# Nanobody recognition of the dioxygenase LigB

The target is the aromatic ring-opening dioxygenase LigB from Mycobacteriales.

Target sequence: MLTAAAFVPSPPLLVPELTGLAVSETDDLRGAVLEVGRSLSGAAEWVVVGAETAEQTVPSTARGTFLGFGVDVTVQLGPEAAGEPDPALALTALVAGWIRDRTAPGTHVTTHVVAADADAAHCADLGRDLRAELDRDDLPRALLVVADGATTLTAKAPGAYDPRSEEVEAALAAALGAGDTEVLTALDPDLCSDIKLTGRAAWHVLAATLGARPRSASVTYSAAPYGVGYHVGIWTP

Starting nanobody, numbered sequentially along the chain: QVQLQESGGGLVQAGGSLRLSCAASGSISDFIVMTWYRQAPGKQREWVATMRRDGKTFYASSVEGRFTLSRDNAKNTVYLQMNSLKPEDTAVYYCNLLLISQQYWGQGTQVTVSS

In silico complex, binder last:
Amino acid sequence: MLTAAAFVPSPPLLVPELTGLAVSETDDLRGAVLEVGRSLSGAAEWVVVGAETAEQTVPSTARGTFLGFGVDVTVQLGPEAAGEPDPALALTALVAGWIRDRTAPGTHVTTHVVAADADAAHCADLGRDLRAELDRDDLPRALLVVADGATTLTAKAPGAYDPRSEEVEAALAAALGAGDTEVLTALDPDLCSDIKLTGRAAWHVLAATLGARPRSASVTYSAAPYGVGYHVGIWTP
Amino acid sequence: QVQLQESGGGLVQAGGSLRLSCAASGSISDFIVMTWYRQAPGKQREWVATMRRDGKTFYASSVEGRFTLSRDNAKNTVYLQMNSLKPEDTAVYYCNLLLISQQYWGQGTQVTVSS
């Protein structure tokens, strides 16, 4: 049964070993992300969704490492995880595992990566399928979305500046704070592609998985310190 | 936006060598990490090698001693020198660049090692 839905951004800079001299600049973001993990620690399972280049599923038996990002910080996706840590594990799964290990080490994490260019109909189908899986029995389960906002919010942003991103990002941030699943569903795939809102497919899946507005919504971090929209919050279905 | 273009792939006999290039459309002086991955048909993507901004390098055990990373900051390019190639090295090779908060992927270059 779905008991909570949460969202966190995807940057590997959440891992303090990567930030080096800039660790203090990311403290507030990292703190908010870890608080999400603590809030979800009552769930027996986390079903995780992110958007990346290729669709895949990563089971709770997997282990990963941030060695592909230059630091050998290992993660486990479940208490029975085994084998060599995979440096090529999907970033969505690495971030979820990093949070799990620090906040809920007894929890099983199953990760669903949706293709970043998946159309709205595909995202809707995935969300309905994930909801049926989350609700398959009485065990408490959390949905965790690992997704960013637009990557074009300032001149120095990774995607450079696109002025259209400001209005879309403001609408995204407001929708996350209000639990407005209709605004998330209405995110336009073509415009989001143009402004490099790389998490769009995952936001569509979040809305489709909830199906209706949550009973409450709380956002504890919403900013764009590197010209990329980062949002951290919890929805109660 | 940073764009990455891999080149240098091709067909080579076992025991041969290739040098892959990953050219960035902008300065690479701000990247944190540059990584090579590979993917053979029907297989999961595999990590190959990583270079940090400080020049420290890491290699998968399957390629260590045979593959070497280097870079040319003036040309905004990272290289993967592949020696003693084996048929098992046959794959599409992808370059990945991490800047502060974002990853960038190249389109990939095919390496085929005939037995």

All structures and binding effects described here are computational predictions, with no experimental measurement behind them.

## 1. Q102Y

Replacing Q102 in the nanobody's CDR3 with tyrosine makes the modelled interaction stronger. Both side chains rest against target loop residues T151 and P158, so the gain probably lies in the quality of the fit: an aromatic ring offers proline a broad, flat face that a flexible amide cannot. Elsewhere, binder Q1 loses contact with target G159, and binder R52 loses its hydrogen bond to the backbone of target G70. Y102 enters the parent sequence.

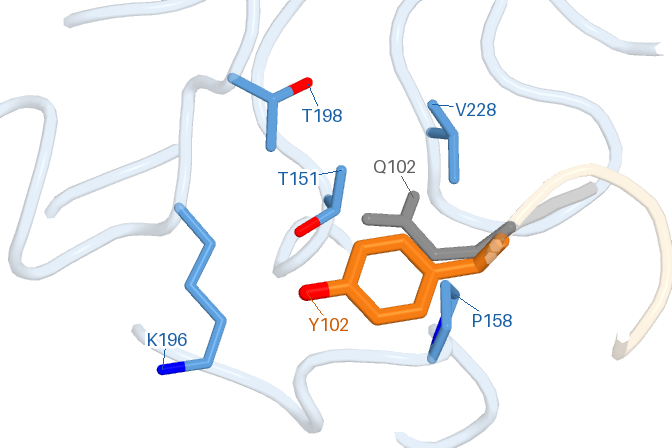
Q102Y, with the old side chain in gray, the new one in orange, and target residues including T151 and P158 in blue. In every panel, a dashed line is a polar contact in that particular model; only those that persist from model to model count as bonds in the text.

## 2. Y102A

The Y102A variant is a poorer predicted binder than the parent sequence. Alanine still reaches target P158 but no longer meets T151. A methyl group appears too small to cover the surface that the ring spans, and Y102 stays.

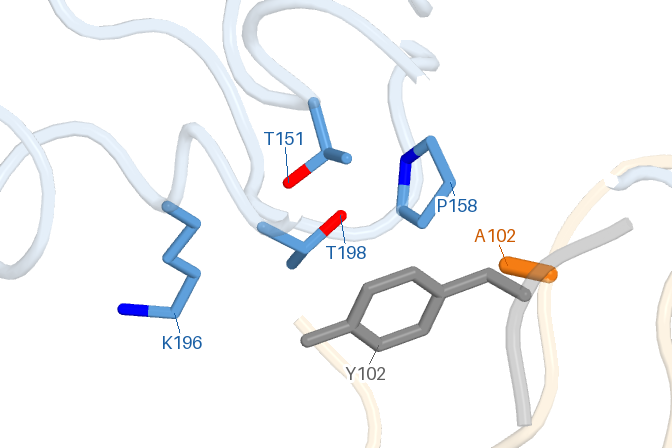
Y102A beside target T151, P158, K196 and T198.

## 3. V33P

With V33P in CDR1, the nanobody is predicted to bind far worse. Valine lies against F69 in a target loop, while proline touches both F69 and G70, so the contacts do not explain the loss. Proline restricts the backbone and removes its amide hydrogen, either of which could disturb this part of the nanobody. The parent sequence keeps V33.

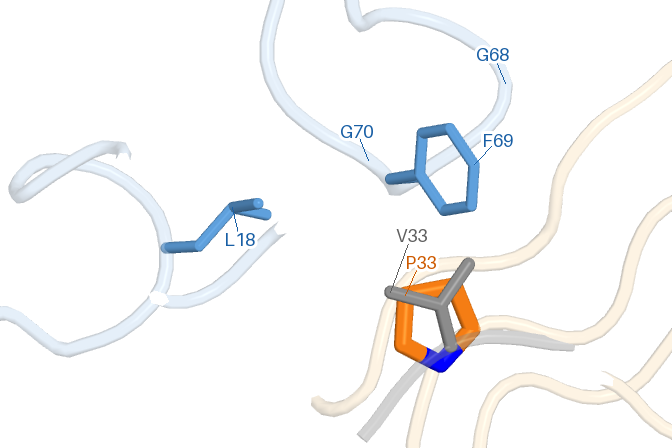
V33P with target L18, G68, F69 and G70.

## 4. V33A, L99K and I100M

Combining V33A in CDR1 with L99K and I100M in CDR3 gives a better predicted binder. Alanine preserves valine's contact with target F69, and methionine preserves isoleucine's with target Y226. Neither leucine nor lysine at binder position 99 engages the target consistently.

The new contacts arise elsewhere: binder T50 forms a hydrogen bond to the backbone of target L67, and binder S101 settles against Y226. A smaller residue at 33 may let the target loop seat more closely, although this variant cannot apportion the credit. All three replacements are carried forward.

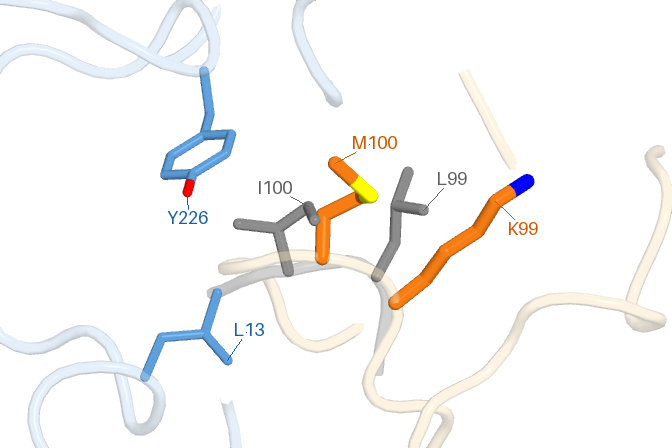
I100M and L99K, shown with target L13 and Y226.

## 5. Y102F

The modelled interaction gets weaker with Y102F. Phenylalanine meets target T151 and P158 just as tyrosine does, and differs only in lacking the hydroxyl. That group therefore seems useful, perhaps because it suits partly polar surroundings, though no specific hydrogen bond accounts for the preference. Tyrosine is retained.

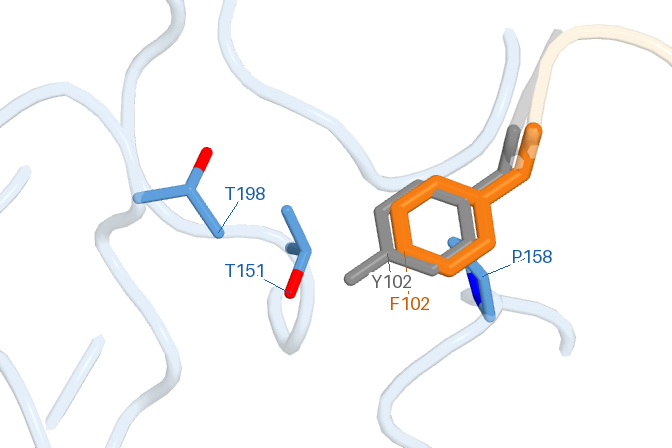
Y102F near target T151, P158 and T198.

## 6. A33Q, R52L and L98Y

A variant carrying A33Q, R52L and L98Y, one in each CDR, is a far poorer predicted binder. In the parent sequence, A33 touches target F69, R52 lies against target G70, and L98 meets target P12 and F69. The variant cannot be placed reliably on the target, so its contacts are unknown. Enlarging two side chains beside F69 could crowd it, but the loss of arginine may matter too. None of the replacements is kept.

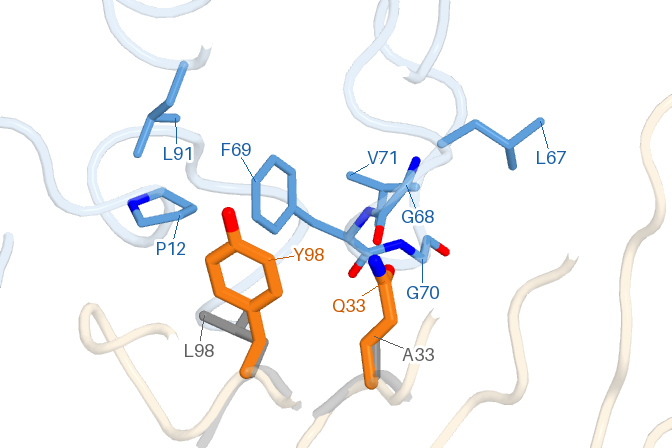
L98Y and A33Q laid onto the parent's pose, with target P12, F69 and neighboring residues.

## 7. A33S, M100G and Y102I

Together, A33S, M100G and Y102I weaken the modelled interaction. Serine maintains the contact with target F69, but glycine gives up methionine's contact with target Y226, and binder S101 leaves Y226 as well. Isoleucine at 102 keeps target P158 while exchanging T151 for V228, and binder F58 gains a contact with target G70.

Uncovering Y226 and removing the ring at 102 are both plausible costs, which cannot be separated here. The parent sequence is unchanged.

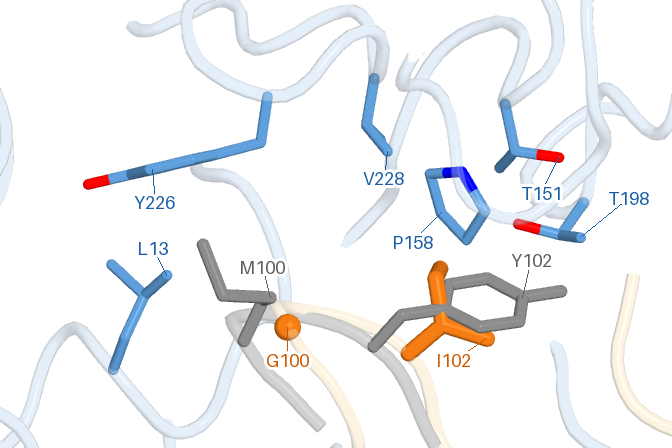
Y102I and M100G among target residues including T151, P158, Y226 and V228.

## 8. Q103P

The CDR3 replacement Q103P yields a variant predicted to bind better. Proline touches target F69, as glutamine did, and binder L98 now also reaches L18 in a target helix. The proline ring may hold CDR3 in a useful shape while presenting a compact, nonpolar surface to a hydrophobic part of the target. P103 joins the parent sequence.

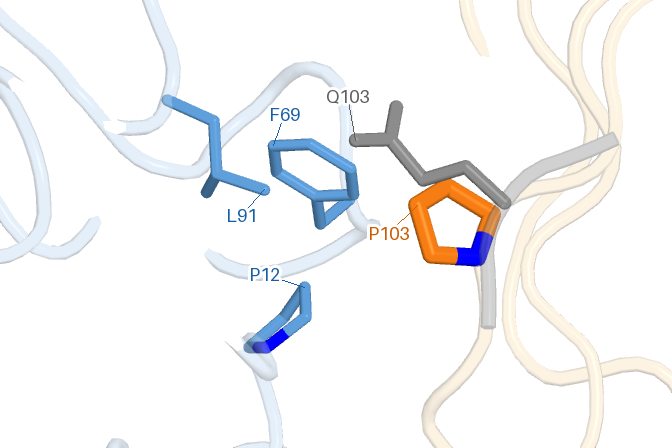
Q103P beside target P12, F69 and L91.

## 9. I32V, R52S and Y102F

With I32V in CDR1, R52S in CDR2 and Y102F in CDR3, the nanobody is predicted to bind worse. Position 32 only grazes target L18 and F69 with either side chain. Shortening R52 to serine leaves little of its contact with target G70. Phenylalanine at 102 meets target T151 and P158, whereas tyrosine in this parent's model meets only P158.

Y102F was already unfavorable alone, so the result need not count against both of its companions. All three are set aside.

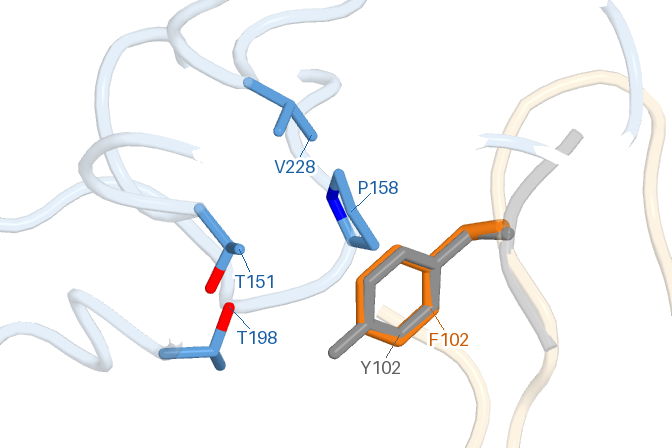
Y102F with target T151, P158, T198 and V228.

## 10. F31M and S101D

Pairing F31M in CDR1 with S101D in CDR3 strengthens the modelled interaction. Position 31 has no persistent contact with the target before or after. At 101, serine lies against target L13 in the parent, while aspartate lies against target Y226. Binder M100 additionally reaches target T19, and framework residue R45 forms a hydrogen bond to the backbone of target A88, although binder P103 parts from F69.

These shifts suggest a modest reseating of the nanobody. Aspartate is the replacement at the interface, but an indirect contribution from M31 cannot be excluded. Both pass into the parent sequence.

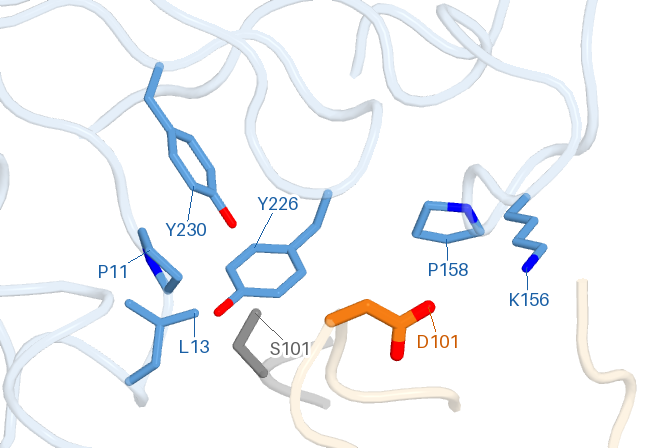
S101D with target residues including L13, K156, Y226 and Y230.

## 11. T50Y, Y102N and Y104V

The combination of T50Y in CDR2 with Y102N and Y104V in CDR3 is predicted to bind much worse. In the parent, T50 hydrogen-bonds to the backbone of target L67, Y102 covers target T151 and P158, and Y104 also leans on P158. No dependable arrangement of the complex emerges for the variant. It puts a bulky ring in place of a small hydrogen-bonding residue and strips P158 of its aromatic partners, and either change could be costly. The parent sequence stands.

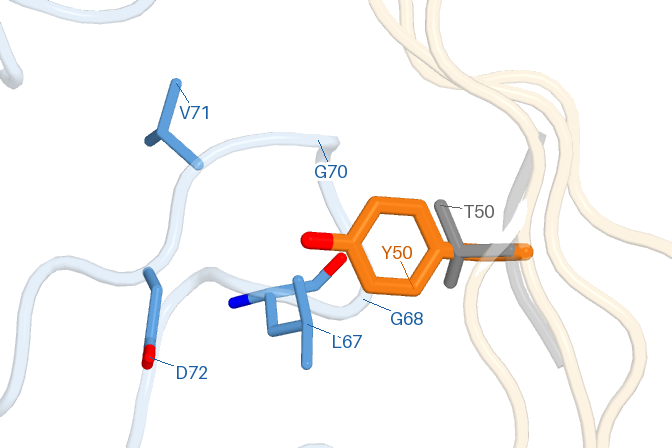
T50Y laid onto the parent's pose, with target L67, G68, G70, V71 and D72.

## 12. Y102I

On its own, Y102I makes a much poorer predicted binder. Isoleucine retains target P158 but loses T151, and a renewed contact between binder P103 and target F69 does not compensate. Hydrophobicity alone seems insufficient at 102, where a branched side chain cannot reproduce the shape or reach of tyrosine. Y102 remains.

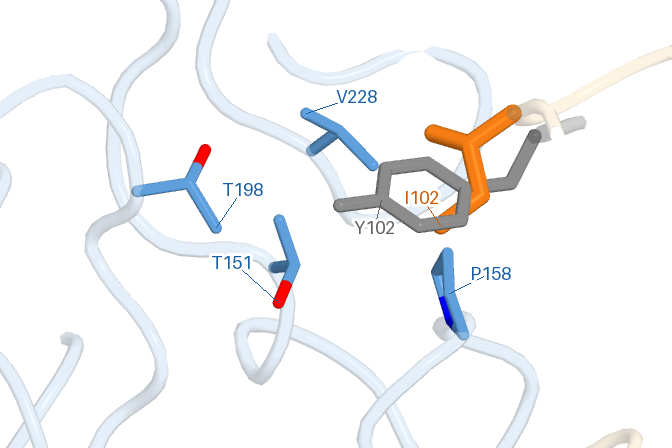
Y102I near target T151, P158, T198 and V228.

## 13. P103Q

Restoring glutamine through P103Q makes the modelled interaction much weaker. Proline in this parent rests on target P12, whereas glutamine meets F69. Binder W47 and F58 gain contacts with target G68 and G70 respectively, and binder D101 gains a hydrogen bond to target Y230. Against this, binder Q1 leaves target A160, M100 leaves target T19, and R45 loses its hydrogen bond to target A88.

Such widespread changes fit the idea that proline organizes CDR3 and thereby influences how the whole nanobody sits. P103 is kept.

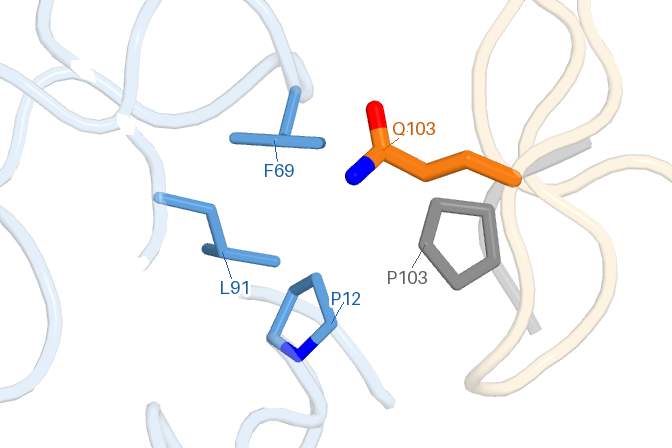
P103Q with target P12, F69 and L91.

## 14. Y102L

The Y102L variant is predicted to bind far worse. Leucine keeps target T151 and picks up P11 and V228, but abandons P158. Binder D101 gains a contact with V228 and a hydrogen bond from its backbone to target Y230, while binder Q1 moves from target A160 to K196. These new contacts apparently cannot substitute for a tyrosine lying across both T151 and P158, and the replacement is dropped.

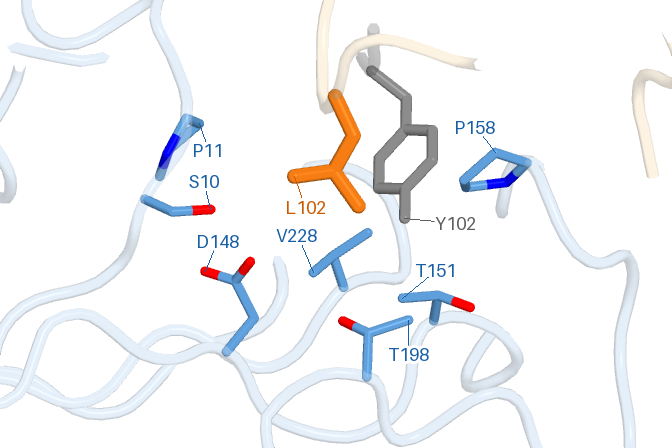
Y102L among target residues including P11, T151, P158 and V228.

## 15. A33V

Returning to valine with A33V sharply weakens the modelled interaction. Either residue touches target F69, but with valine, binder L98 loses target P12 and binder M100 loses target T19. The extra bulk may act as a wedge that shifts CDR3 away from its partners. This variant isolates one of the replacements from variant 4 and supports a benefit from alanine itself, which stays.

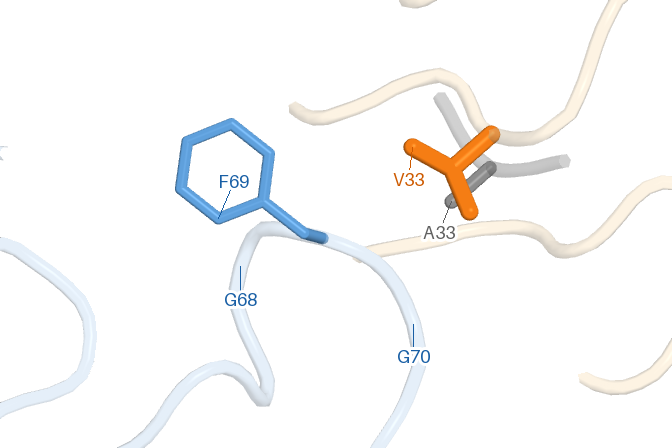
A33V beside target G68, F69 and G70.

## 16. D101L

The replacement D101L produces a far poorer predicted binder. Leucine maintains the contact with target Y226 and adds L13, but neighboring binder M100 loses both T19 and Y226 on the target. Leucine may compete with methionine for this surface, or aspartate's polarity may help to orient the loop. D101 is retained.

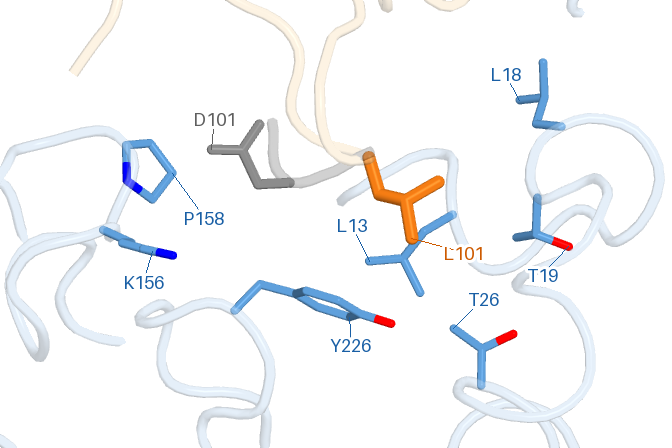
D101L with target residues including L13, T19 and Y226.

## The final design and what the target favors

The best design is variant 10, which carries F31M, V33A, L99K, I100M, S101D, Q102Y and Q103P. It is predicted to bind far better than the starting nanobody, and its interface is modelled with confidence.

Final sequence: QVQLQESGGGLVQAGGSLRLSCAASGSISDMIAMTWYRQAPGKQREWVATMRRDGKTFYASSVEGRFTLSRDNAKNTVYLQMNSLKPEDTAVYYCNLLKMDYPYWGQGTQVTVSS

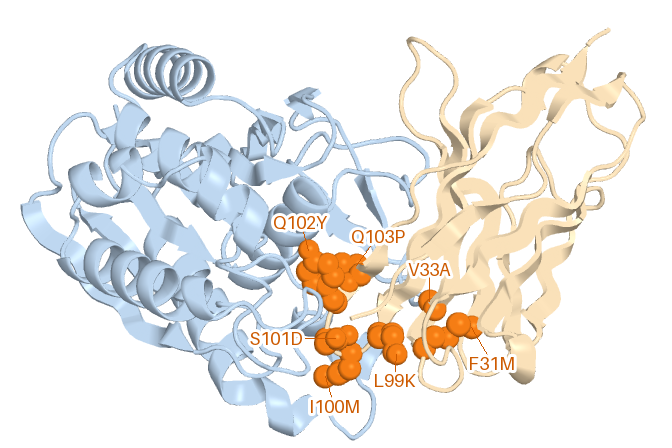
The final complex, with the target in pale blue, the nanobody in pale orange and the side chains that differ from the start as orange spheres.

The predictions favor a CDR3 that links the target's helical residues P12, L18 and T19 with its loop residues T151, P158 and Y226. Binder position 102 prefers tyrosine, spanning T151 and P158, over glutamine, alanine, phenylalanine, isoleucine or leucine. Proline is favored over glutamine at 103, and aspartate over leucine at 101. Binder L98, M100 and Y104 supply the surrounding nonpolar contacts, although their separate contributions are untested, as are those of M31 and K99.

At the target loop from L67 to G70, the predictions favor a small residue, alanine, at binder position 33 facing F69. Binder T35 and T50 hydrogen-bond to this loop's backbone, and W47, R52 and F58 lie against it. Framework residues Y37, R45 and W47 extend the interface to target P87 and A88.

The choices to avoid, on these predictions, are valine or proline at binder position 33, branched aliphatic residues at 102, leucine at 101 and glutamine at 103. Combinations that add bulk along the target's F69 loop also fare badly. A newly gained contact is a poor guide by itself, since several variants acquire one while their neighbors lose contact and the modelled interaction weakens.